The target is a NYN domain-containing protein from an Acidimicrobiaceae bacterium.

Target sequence: MFLGDIENLAGRPHGPTCTDVKAIAAAVHKTFGHLDPQCVLACAHCNAPAVWFNWPDARHLARSGPNGADLRLIQVVEDERVAERFDTVIIGSADGDFADTAAQLASAGVHVICALGKGRASKELQLAVREMVRLPIDWKPLDATVAAAACVVGEQRSA

Starting binder sequence: SYYRRRIDDYLDRLERFIAAIDPELLREFRRKRRRFLRKYDEEMEKWRRQGGGNEDDVEINLAN

Predicted starting complex, target first:
């Protein structure tokens, strides 16, 4: 299972761009596609369109407020018994809010991977996980006019 | 509601951007916009009917 805090992975002050979401999705597929992970993504409601348009093949959750995305993904792990159902869990966040969840999954025998975007993992998260991977995200310039328009629509290609 | 309005404002800005840069994409963008908003509004309505308290915690399933 891949648990994605898209806002954390993008590290933008004003939320992820459509280009950011596409680049993150491509990096996750390149790095972890061989595992065929169930992807569960969380973001604030205001960022939901950008994530939905550019990463449609995923489960989409919206939760706003302080640490909303983190709390929602932690709730998935607890409520859906993820430790009992998955051998590998990939945490797409640098945030220390996941440290206890990672430790609980590891103590249950789950192989826990921390996947990083731009930021550095918190000390608490580093101590809780056994493996860390920086995603090979191809950050595009925000002012690429034609590419930005295609990215906003979700890369419309003929058939 | 507060989040619904903010989403509309964001989608309005995206639509104006596409209209200025590549108007041939407007038809597909408007189709995706309508599909997203229909799904969002359906999920909010289901959540409210099931006794949901806080719209901050809405699951939007777009796997179709």

All structures and effects on binding described here were computed, and none was measured in a laboratory.

## Step 1: V58A

For the binder carrying V58A, predicted association with the target was favored over the starting design, our first template. V58, in the binder's C-terminal tail, had paired its backbone with target A62. The pose shifted, and the backbone of A58 hydrogen-bonded to target H45 instead. In helix 1, binder L14 moved from target V152 to C151, F17 exchanged V152 for A144 and A147, and I18 left V153. The smaller side chain may have let the tail settle differently. V58A was carried forward.

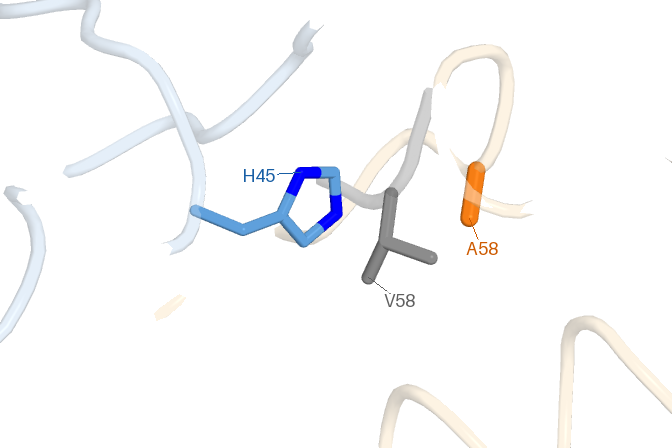
V58A near target H45, with the old binder laid onto the new pose, the old side chain in gray, the new one in orange and target residues in blue. Dashes in these pictures mark polar contacts in a single prediction; the text counts only contacts that most of the models share.

## Step 2: F36I

On this prediction, F36I would make binding much weaker. F36, in helix 2, had rested against target A48, P49, W52 and F53, and with isoleucine the binder could not be placed reliably. A shorter, branched side chain probably could not cover this hydrophobic patch as the flat ring had.

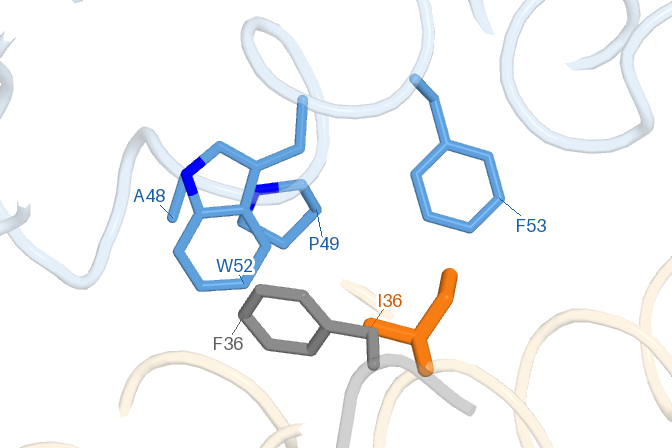
F36I beside target A48, P49, W52 and F53.

## Step 3: F36L

The F36L variant, set against the template, was a far weaker predicted binder. It too lacked a dependable pose. Leucine keeps the hydrophobicity without isoleucine's branch next to the backbone, so the common problem seemed to be the missing ring beside target W52 and F53.

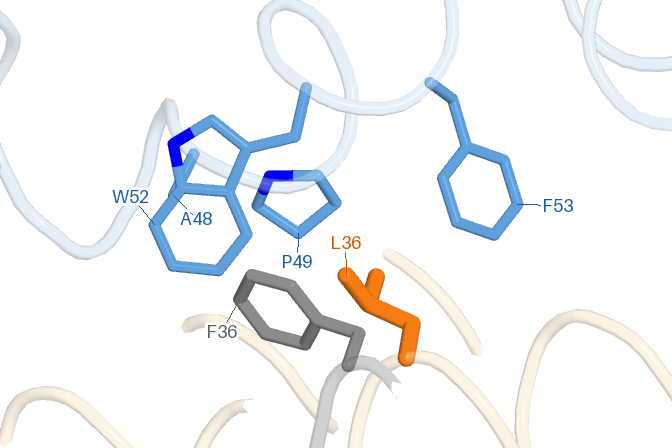
F36L with target A48, P49, W52 and F53.

## Step 4: I7Q

The I7Q variant was predicted to bind the target about equally well. I7, in helix 1, had leaned on target P49. Glutamine kept that contact and added a hydrogen bond to the backbone of target H45, while binder Y10 reached target A50 and binder K32 bonded to the C151 backbone. The new bonds may only have repaid the cost of taking polar groups out of water. The template kept I7.

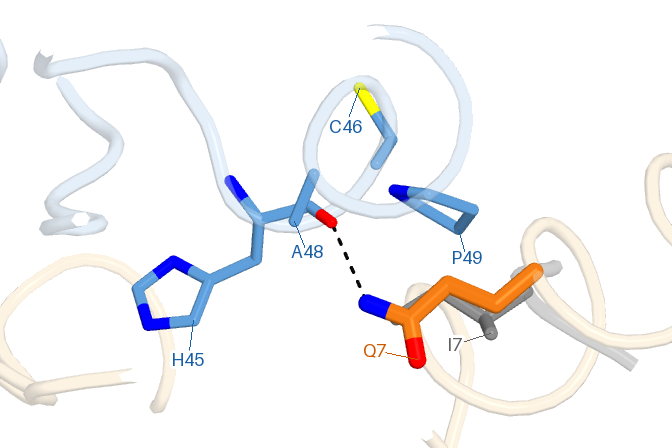
I7Q among target H45, C46, A48 and P49.

## Step 5: I60F

Relative to the template, I60F weakened the modelled association. I60, in the tail, had lain against target H45 and paired its backbone with target A62. Phenylalanine kept both interactions and added side-chain contact with A62, but binder K32 lost touch with target V152. The ring may have been too bulky here, though the contacts did not clearly explain the loss.

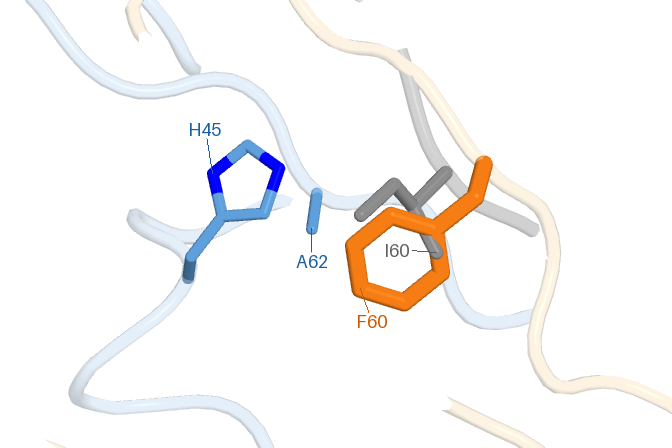
I60F next to target H45 and A62.

## Step 6: Y40N

The Y40N form of the binder was predicted to grip the target far less tightly. Y40, one turn beyond F36 in helix 2, had sat against target H45, and with asparagine no trustworthy pose emerged. The short amide presumably offered neither the reach nor the broad surface of the tyrosine.

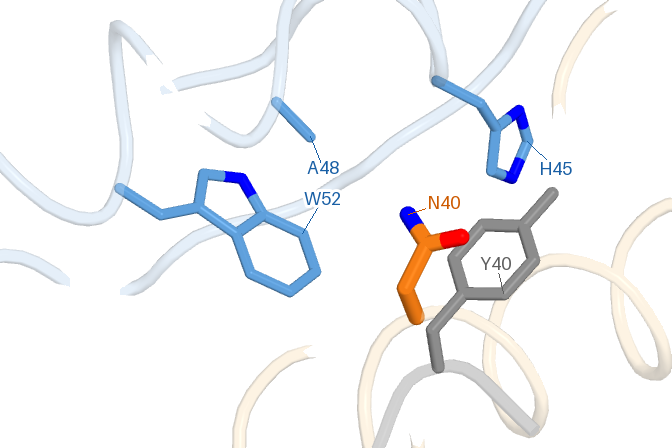
Y40N with target H45, A48 and W52.

## Step 7: A63N

For the binder carrying A63N, computed association was strongly favored over the template. A63, near the end of the tail, had only grazed target W52 and H60. Asparagine lay along target R59 and hydrogen-bonded to the H60 backbone, plausibly fastening the tail to the target's strand. The gain came even though binder K32 lost target V152 and binder E59 lost its salt bridge to target R72. This variant became the template.

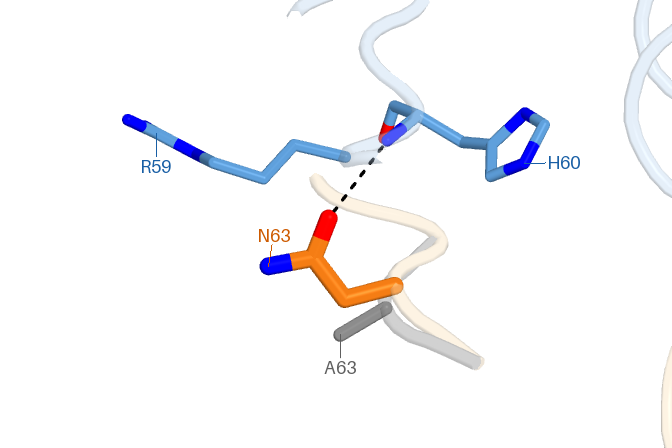
A63N alongside target R59 and H60.

## Step 8: L62N

On this prediction, L62N would make binding much weaker. Binder L62 had made backbone hydrogen bonds to target W52 and H60, with its side chain against H60. The asparagine variant had no reliable placement. Since asparagine could in principle make the same backbone bonds, the nonpolar leucine may have been what held this stretch of tail in position.

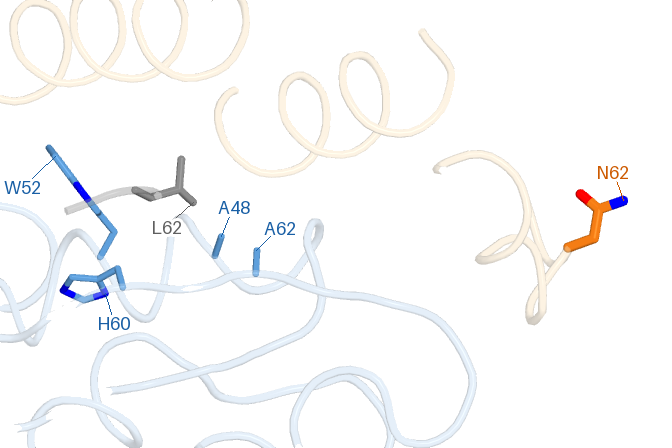
L62N laid onto the earlier design's pose, with target A48, W52, H60 and A62.

## Step 9: N64E

The N64E variant, set against the template, was an equivalent binder in the prediction. The binder's terminal N64 had hydrogen-bonded to target W52, H60 and the P56 backbone, and nestled against W52 and P56. Glutamate kept only the packing against W52. Those bonds at the chain end apparently contributed little, and N64 stayed.

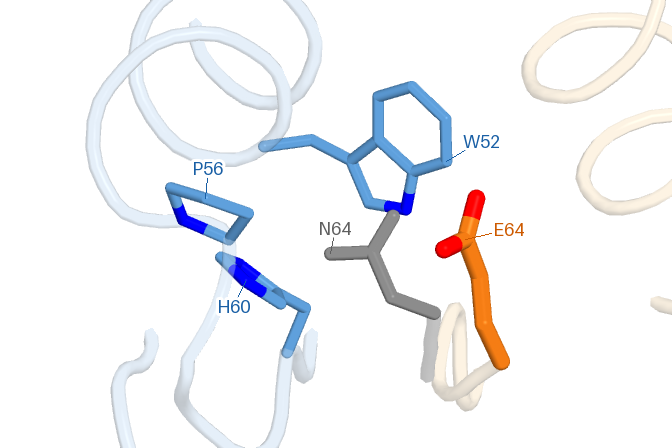
N64E near target W52, P56 and H60.

## Step 10: I21Y

The I21Y variant was expected to bind about as well as the template. Binder I21, at the end of helix 1, had no persistent target contact, whereas tyrosine reached target T145. Touching a small polar residue at the rim probably buried too little surface to matter, and the substitution was not kept.

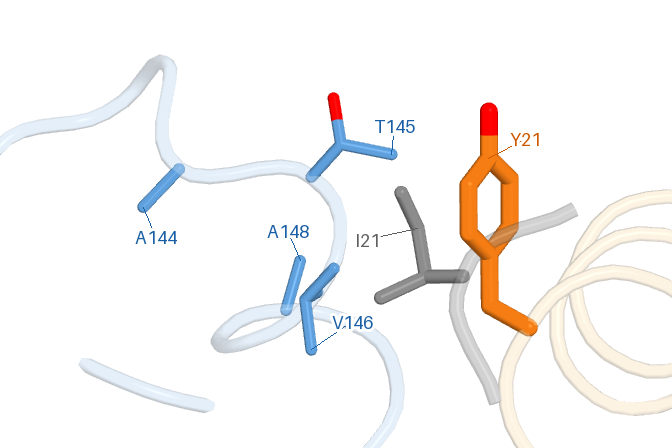
I21Y facing target A144, T145, V146 and A148.

## Step 11: R35K

Relative to the template, R35K did not appreciably alter the predicted association. Arginine and lysine at this helix 2 position both lay against target W52, although binder N64 lost its packing against target P56. Either long, positive side chain seemed to suit the tryptophan ring. R35 remained.

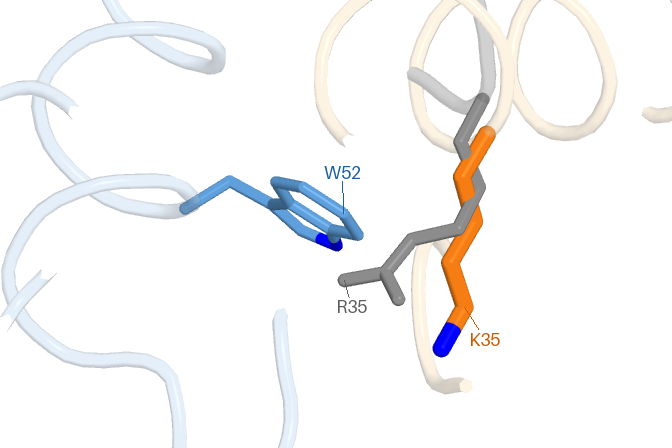
R35K against target W52.

## Step 12: F36V

The F36V form of the binder was modelled as gripping the target far less tightly. As with isoleucine and leucine, its position on the target became uncertain. Valine, smaller still, presumably left much of the patch formed by target A48, P49, W52 and F53 uncovered.

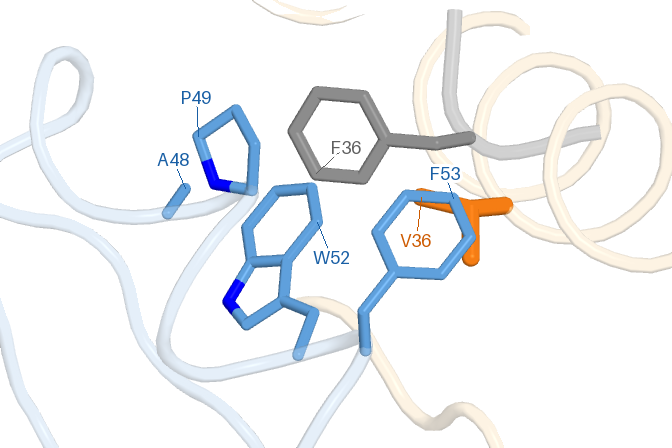
F36V opposite target A48, P49, W52 and F53.

## Step 13: K32Y

For the binder carrying K32Y, predicted association was disfavored relative to the template. K32, in helix 2, had touched only target F53. Tyrosine kept that contact, spread onto V152 and V153, and hydrogen-bonded to the backbone of G154 and E155. The richer contacts did not account for the result, though pinning down a flexible target loop may have carried a cost.

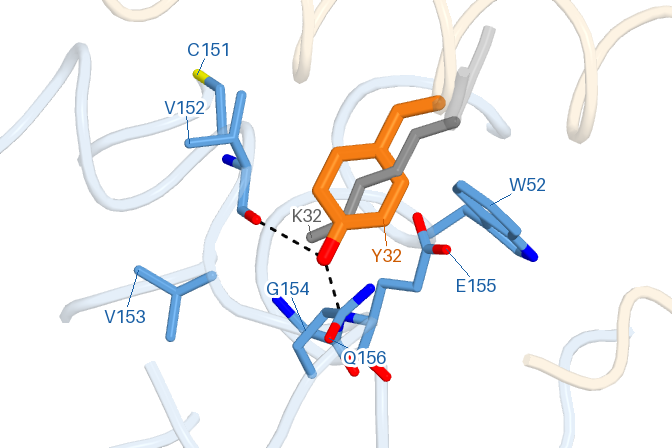
K32Y with target W52 and the stretch from C151 to Q156.

## Step 14: N61K

On this prediction, N61K would make binding much weaker. Binder N61, in the tail, had rested on target L61. Lysine kept that contact but brought a positive charge close to target R72. Repulsion was the likely cause, and the return of the salt bridge between binder E59 and R72 did not compensate.

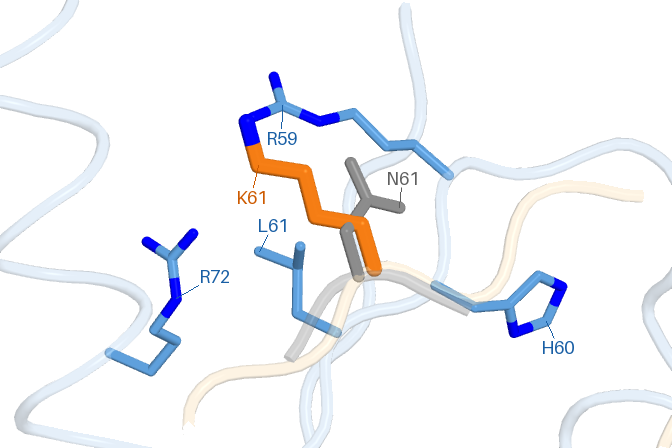
N61K among target R59, H60, L61 and R72.

## Step 15: N61E

The N61E variant, set against the template, was a stronger predicted binder. Glutamate preserved the contact with target L61 and formed a salt bridge with target R59. Target H45 also gained packing from binder I7 and M44 and a hydrogen bond from Y40, while binder D56 let go of target S64 and binder L62 lost its side-chain contact with target H60. Taken with the lysine result, this suggested that the nearby arginines favored a negative charge. N61E joined the template.

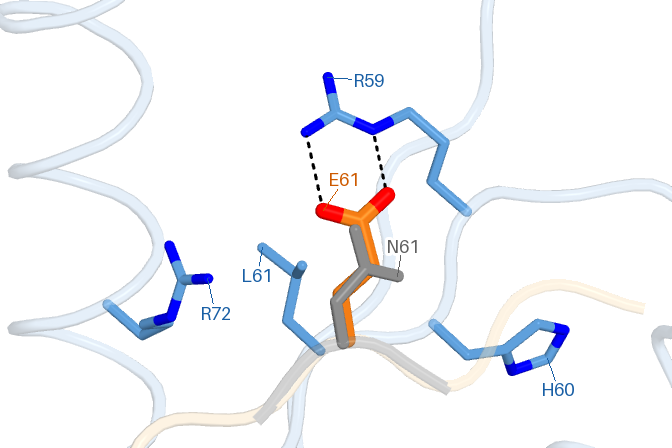
N61E among target R59, H60, L61 and R72.

## Step 16: F17E

The F17E variant was predicted to bind about as well as the template. F17, in helix 1, had covered target A144 and A148, which glutamate hardly reached. Losing the ring at no clear cost suggested that this shallow alanine surface contributed little. The template retained F17.

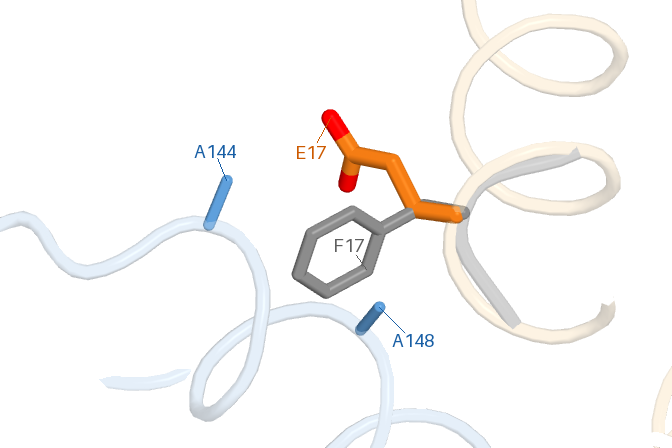
F17E facing target A144 and A148.

## Step 17: L62R

Relative to the template, L62R greatly weakened the computed association. The backbone bonds from binder L62 to target W52 and H60 disappeared, and arginine found no lasting partner. The pose shifted: binder Y3 and R6 left target C46 and L11 left F53, while binder K39 and Y40 met target W52 and K32 met V153. As with asparagine, a polar replacement seemed unable to keep the tail seated.

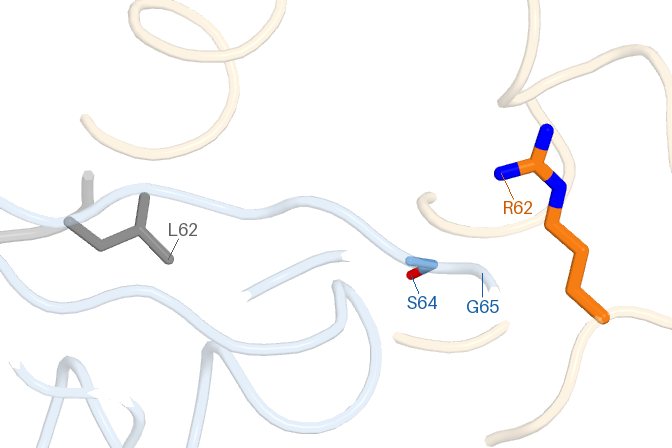
L62R with target S64 and G65, the old binder laid onto the new pose.

## Step 18: F36Y

The F36Y form of the binder was predicted to grip the target less tightly, though the loss was milder than with the aliphatic substitutions. Tyrosine stayed against target P49, W52 and F53 but lost A48. The ring apparently preserved most of the fit, while the added hydroxyl may have been awkward in this nonpolar site.

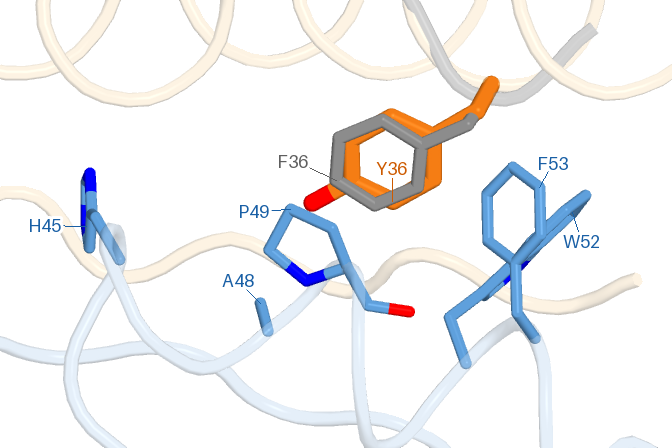
F36Y with target H45, A48, P49, W52 and F53.

## The final design

The best design was the template from step 15, carrying V58A, N61E and A63N, all in the tail. It had a confidently modelled interface and was predicted to bind far better than the starting design.

Final binder sequence: SYYRRRIDDYLDRLERFIAAIDPELLREFRRKRRRFLRKYDEEMEKWRRQGGGNEDDAEIELNN

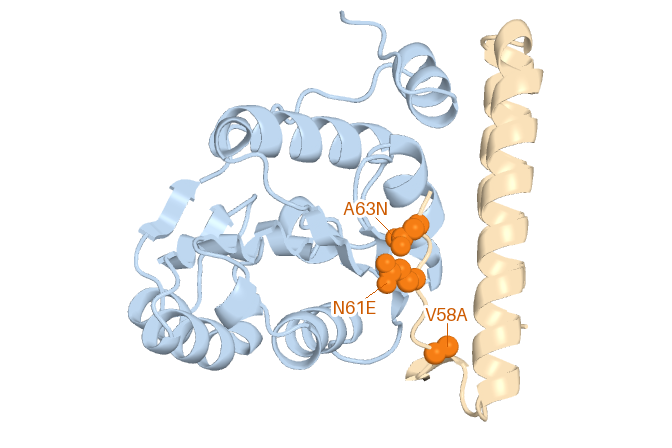
The whole final complex, with the target in pale blue, the binder in pale orange and the side chains that differ from the start as orange spheres.

## What the target wants

The predictions favored an aromatic core in helix 2, with phenylalanine at binder position 36 on target A48, P49, W52 and F53, and tyrosine at 40 against target H45. Aliphatic residues at 36 and asparagine at 40 were heavily penalized, and even tyrosine at 36 fell short.

They also favored a tail paired by its backbone with the target strand at H60 and A62. In that tail, the preferred residues were a small alanine at 58, isoleucine over phenylalanine at 60, an acidic glutamate at 61 to meet target R59, a nonpolar leucine at 62, and asparagine at 63 to bond with the target's H60 backbone. A positive charge at 61 and polar or charged side chains at 62 were the things to avoid.

Binder positions 7, 17, 21, 35 and 64 tolerated the substitutions tried without a predicted gain, and lysine was preferred to tyrosine at 32. Extra contacts alone did not raise predicted affinity, which responded most to the aromatic core and to how the tail fitted the target's strand.